The target was an Immunity protein 35 domain-containing protein from Collinsella, possibly a single domain of it.

Target sequence: MLTLEEAIKPILEEEAVDGYGPVCAYEGKYHWFVGFGFDGKMAPGDTPYAIDKETGKIDFFPIPFFLRGESPSAIELEMEKAHEVKIQ

Starting nanobody (VHH), numbered sequentially along the chain: EVQLVESGGGLVQPGGSLRLSCAASGYTSNIYIMGWYRQAPGKGREFVAAIWRRGFTYYADSVKGRFTISRDNSKNTVYLQMNSLRAEDTAVYYCAAGEITEDGKNYWGQGTQVTVSS

All structures and effects described here were computed rather than measured, and remain unverified predictions.

## Round 1: Y59W

The modeled complex suggested that Y59W left binding about where it was in the starting design, the first reference. Binder Y59, in CDR2, lay against target G45, and the larger tryptophan also reached neighboring P44. Elsewhere, binder W108 met target L67 while binder Y37 and F47 lost their hold on it. The extra ring surface along this target loop brought no net benefit, and Y59 stayed.

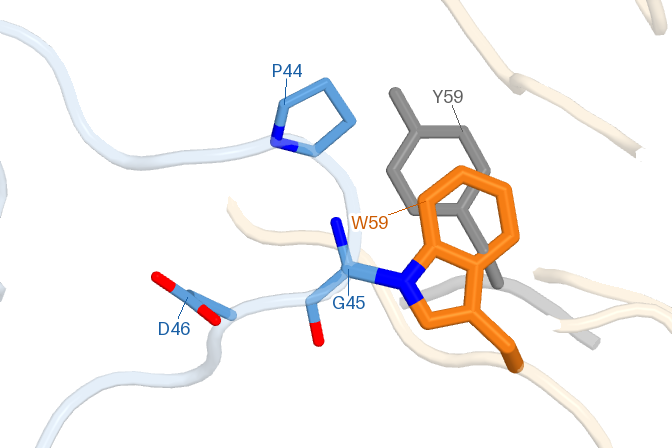
Y59W beside target P44, G45 and D46, with the old side chain gray, the new one orange and target residues blue. Each close-up shows one of several predicted models, with close polar atoms joined by dashes; the text counts only contacts that most of the models share.

## Round 2: R53M/F56G

The R53M/F56G variant was predicted to lose affinity. In the reference CDR2, R53 formed a salt bridge with target E80, and F56 nestled among target C24, Y26, M42, P48 and M79. Methionine carries no charge and glycine has no side chain to fill a hydrophobic site, and the variant could not be placed reliably on the target. Either loss could have been responsible, and neither substitution was kept.

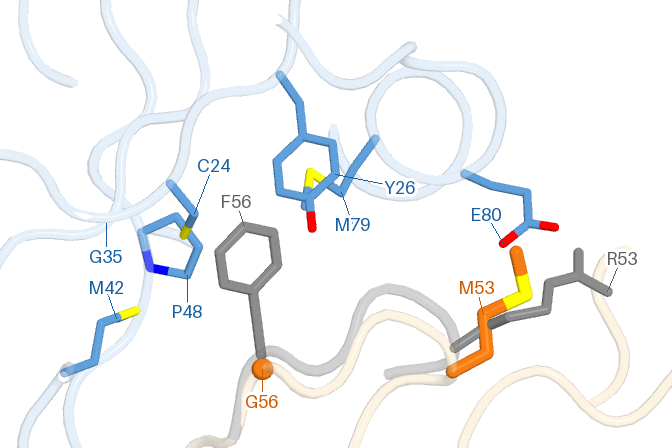
R53M/F56G with target C24, Y26, M42, P48, M79 and E80.

## Round 3: R54S

Here R54S lowered predicted binding. Binder R54, also in CDR2, rested against target Y26 and hydrogen-bonded to the backbone of target E80 and A82. The serine variant had no dependable binding geometry. Serine is probably too short to do what arginine did, lying along an aromatic ring while reaching backbone oxygens. R54 was retained.

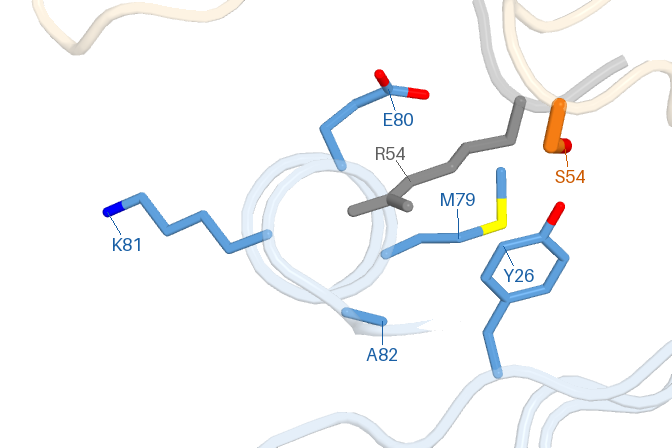
R54S near target Y26, E80 and A82.

## Round 4: Y32L

Modeling suggested that Y32L loosened binding relative to the reference. Binder Y32, in CDR1, touched target F65, P72, E76 and E80 and donated a hydrogen bond to E76. With leucine, the model found no convincing arrangement of the complex. This partly greasy, partly acidic site seemed to suit a flat ring tipped with a hydroxyl, and leucine offers neither feature. Y32 remained.

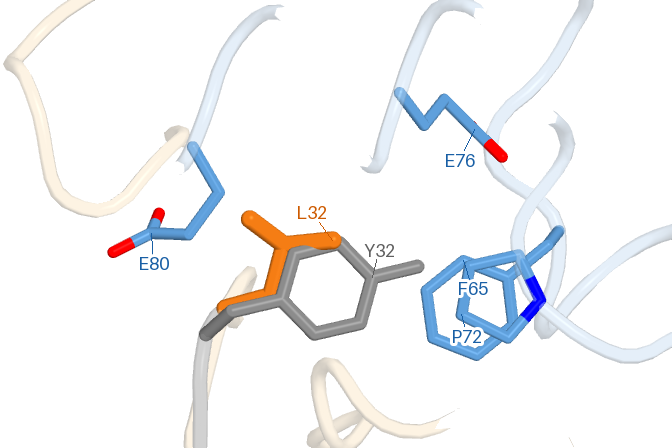
Y32L among target F65, P72, E76 and E80.

## Round 5: I33L

The I33L variant was expected to keep its affinity. Binder I33, in CDR1, sat against the hydrophobic run of target P64, F65 and F66. Leucine, which has the same volume but branches farther from the backbone, held P64 and F66 and let go of F65. Rearranging the same bulk apparently mattered little, and the reference was unchanged.

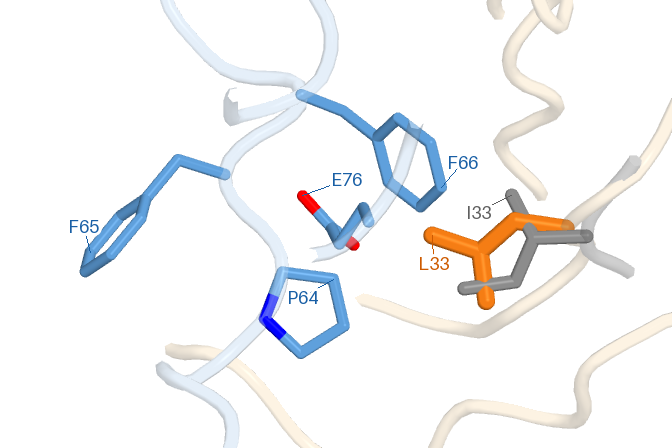
I33L against target P64, F65 and F66.

## Round 6: G98A

Here G98A kept computed binding steady. Binder G98, in CDR3, only grazed target F65, whereas the added methyl group met both F65 and F66. There was evidently room for a small nonpolar group beside these rings, but filling it gave no clear advantage, and the substitution was not carried forward.

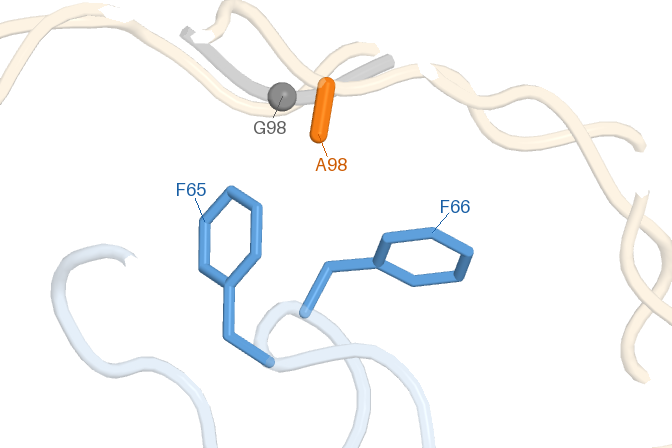
G98A beside target F65 and F66.

## Round 7: F56W

The modeled complex suggested that F56W tightened binding. Like the phenylalanine it replaced, binder W56 lay among target Y26, M42, P48 and M79, although it no longer touched C24. The contacts alone therefore did not explain the gain. Plausibly the broader indole ring covered these aromatic, proline and methionine side chains more fully. The F56W design became the reference.

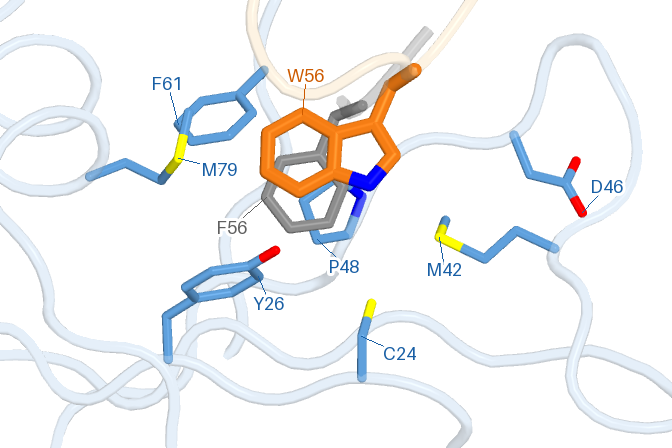
F56W among target C24, Y26, M42, P48 and M79.

## Round 8: Y58F

The Y58F variant was predicted to bind about as well as the new reference. Binder Y58, in CDR2, leaned on target I63, and phenylalanine did the same. Since the two residues differ only by a hydroxyl, that group seemed to contribute little here. Y58 was left in place.

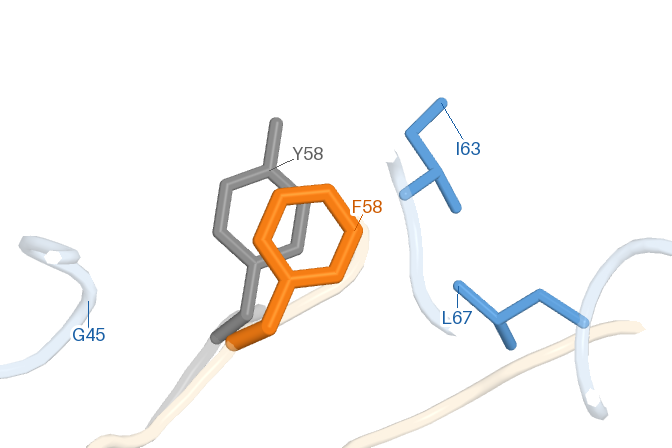
Y58F near target G45, I63 and L67.

## Round 9: Y32R

Here Y32R reduced the expected binding. In the reference, binder Y32 contacted target F65, E76 and E80 and kept its hydrogen bond to E76. Arginine might seem a natural partner for two glutamates, yet the variant settled into no trustworthy pose. Taken with Y32L, this suggested that neither hydrophobicity nor positive charge alone could replace tyrosine's rigid ring and hydroxyl. The substitution was discarded.

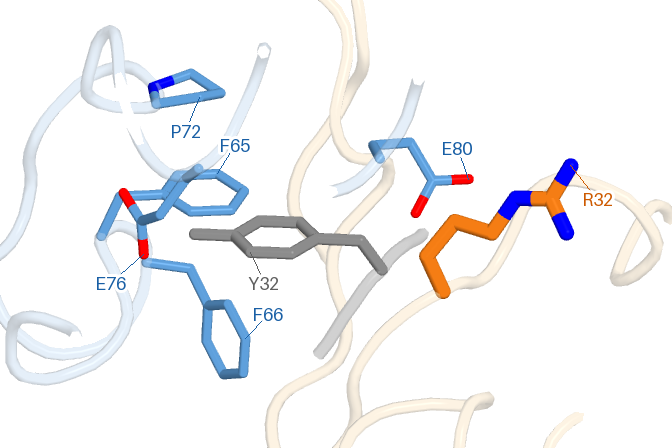
Y32R with target F65, E76 and E80.

## Round 10: R54P/N106E

Modeling indicated that R54P/N106E weakened binding. Binder P54 still touched target Y26, but proline could not replace the hydrogen bonds from R54 to the backbone of target M79, E80 and A82. In CDR3, E106 stayed against target F66 but lacked the bond that N106 had donated to its backbone.

Binder Y32 also lost target F65 and E76, while binder W56 gained F61 and I100 gained F65. The missing hydrogen bonds were a plausible cause, though the blame could not be divided between the substitutions. Both were dropped.

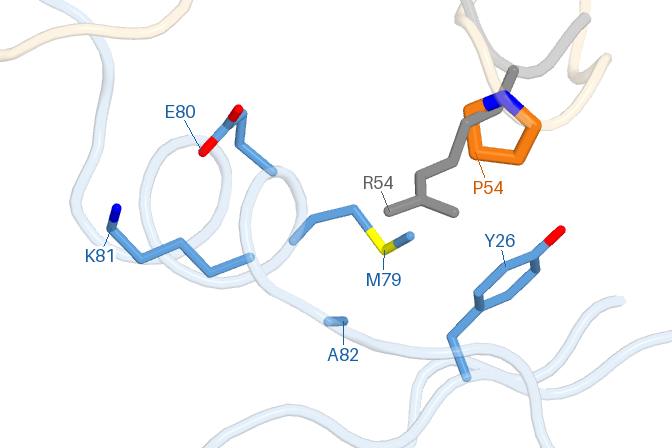
R54P near target Y26, M79, E80 and A82.

## Round 11: W56Y/N106D

The W56Y/N106D variant suffered a large predicted loss of affinity, and its position on the target became uncertain. Tyrosine put a smaller, more polar ring where binder W56 had met target Y26, M42, P48 and M79. Aspartate replaced the amide of binder N106, which had bonded to the backbone of target F66, with a charged group unable to donate that bond. Either could have hurt, and the reference stood.

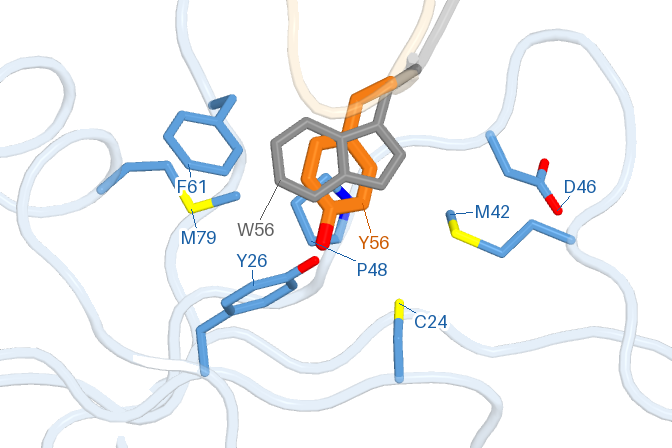
W56Y among target Y26, M42, P48 and M79.

## Round 12: W52Y/T101W

Here W52Y/T101W lowered modeled binding. Binder W52, in CDR2, had touched target T47, whereas tyrosine lay against E76 and M79 and hydrogen-bonded to E76. In CDR3, W101 merely brushed target P72 and L77, as T101 had. Binder Y58 picked up target P64, and binder I100 lost P72. These contacts gave no clear reason for the decline, but a new hydrogen bond and a bigger side chain were not enough to improve the design. Neither substitution was adopted.

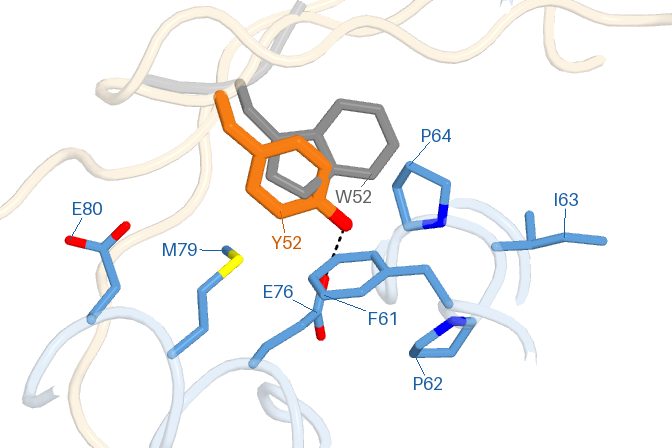
W52Y with target F61, P64, E76 and M79.

## Round 13: I33A/E102P

The modeled complex suggested that I33A/E102P tightened binding greatly. Binder I33 had touched only target F66 in this reference, yet the smaller alanine reached both P64 and F66. Binder Y32 and A50 also closed onto P64, and W56 onto target F61. In CDR3, P102 made no lasting contact, giving up the backbone hydrogen bond between E102 and target S71.

The gain came despite the loss of binder R53's salt bridge to E80, R54's contact with Y26 and Y37's contact with F66. Less bulk at position 33 may have let the binder sit closer around target P64, and proline may have stiffened CDR3, but this round could not separate the two. Both substitutions entered the reference.

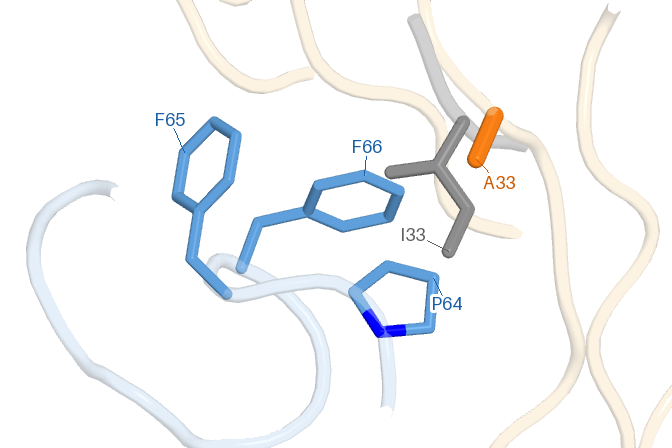
I33A against target P64, F65 and F66.

## Round 14: A33V

The A33V variant was predicted to lose much of its affinity. Valine kept target F66 but lost P64, as did binder Y32 and A50, and binder F47 parted from target I63. The salt bridge from binder R53 to E80 returned, along with R54's contacts to Y26 and the E80 backbone, without compensating.

Because P102 was still present, this round showed that position 33 mattered in its own right. Valine, like isoleucine and leucine, was probably too bulky to allow the close fit around P64. A33 was kept.

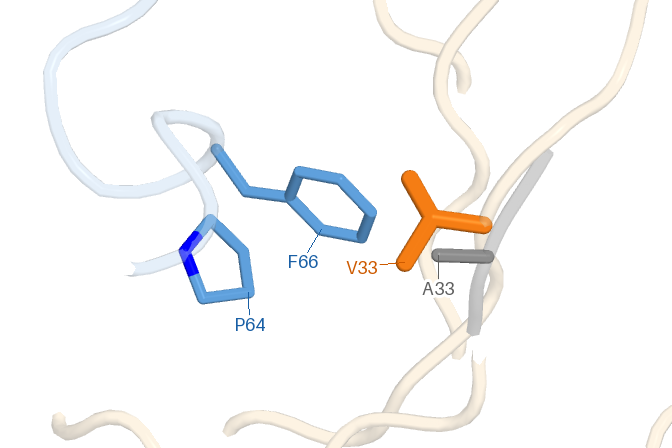
A33V beside target P64 and F66.

## Round 15: Y58R

Here Y58R raised predicted binding. Binder Y58 had rested on target I63, while arginine lay along target T47 and hydrogen-bonded both to that residue and to the backbone of F61. Where removing tyrosine's hydroxyl had changed little, a long, flexible donor apparently reached polar partners that neither aromatic ring had used. The Y58R design became the reference.

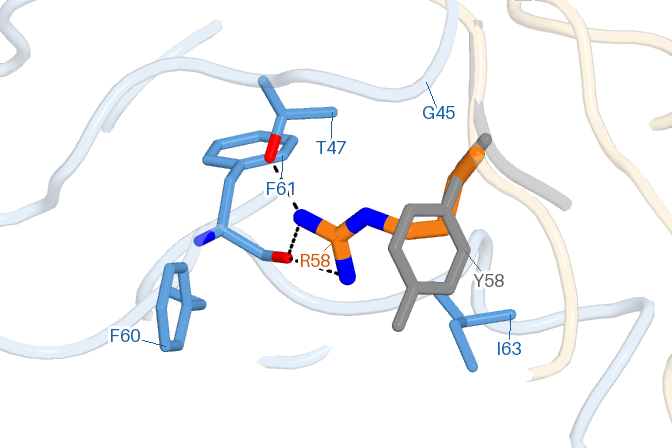
Y58R with target T47, F61 and I63.

## Round 16: W52R

Modeling suggested that W52R loosened binding severely. By now binder W52 was surrounded by target T47, F61, I63 and P64, and with arginine in its place no credible complex emerged. Arginine had suited the polar partners of position 58, but here it probably traded a broad ring for a charge that the largely nonpolar surroundings could not satisfy. W52 stayed.

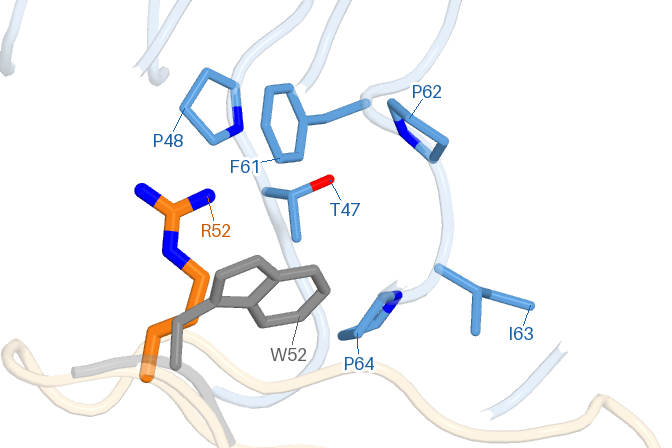
W52R, with the variant laid onto the earlier design's pose, near target T47, F61, I63 and P64.

## Round 17: N106W

The N106W variant held its computed affinity roughly level. Binder N106 touched target F66, no longer with a backbone hydrogen bond, and tryptophan extended the contact to F65. As with G98A, adding surface against these phenylalanines brought no clear gain, and N106 was retained.

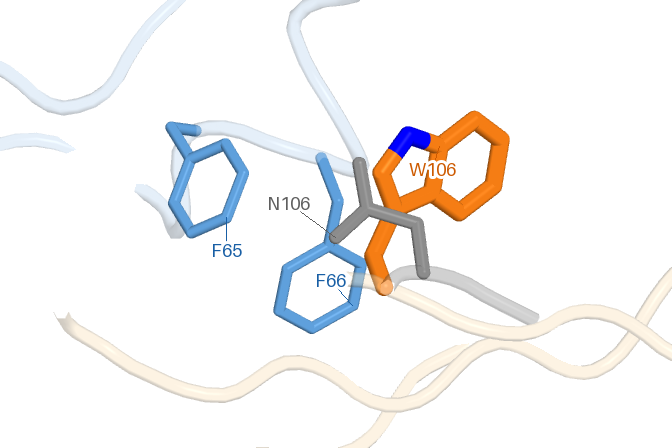
N106W beside target F65 and F66.

## What the target wants

The best design was the one from round 15, carrying I33A/F56W/Y58R/E102P. It had a confidently modeled interface and was predicted to bind far better than the starting nanobody.

Final sequence: EVQLVESGGGLVQPGGSLRLSCAASGYTSNIYAMGWYRQAPGKGREFVAAIWRRGWTRYADSVKGRFTISRDNSKNTVYLQMNSLRAEDTAVYYCAAGEITPDGKNYWGQGTQVTVSS

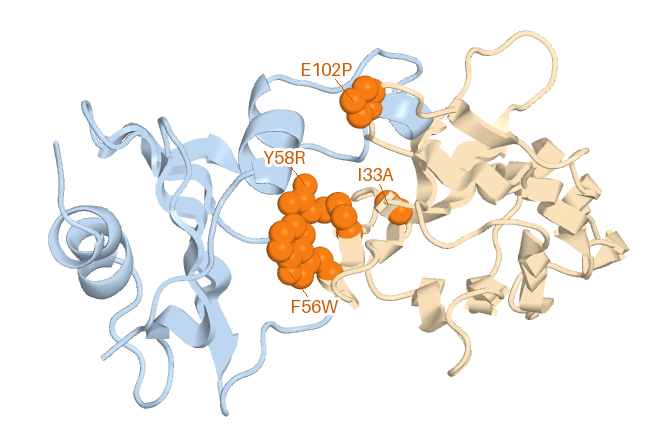
The whole final complex, with the target pale blue, the binder pale orange and side chains that differ from the start as orange spheres.

The predictions favored a close fit around the target's hydrophobic stretch from F61 to L67. Binder A33 and A50 met P64, framework Y37 and F47 covered L67, and tryptophans at 52 and 56 flanked F61, with W56 also reaching P48 and M79. Binder Y32 and I100 spanned from F65 to the helix bearing E76 and E80. Along the target's G45 to T47 loop, binder T57 and R58 supplied hydrogen bonds.

The preferred side chains were thus tyrosine at 32, a very small residue at 33, large aromatics at 52 and 56, and arginine as a long donor at 58. Proline at 102 was compatible with this fit, though its own contribution was never isolated. Arginine at 54 was preferred to serine early on, but had no steady contact in the final complex.

The models argued against branched bulk at 33, leucine or arginine at 32, and arginine at 52. Acidic residues at 106 and smaller residues at 56 were suspect, although they appeared only in paired substitutions. Larger side chains at 59, 98 and 106 added contacts without improving predicted binding, so a snug fit around target P64 appeared to matter more than extra surface elsewhere.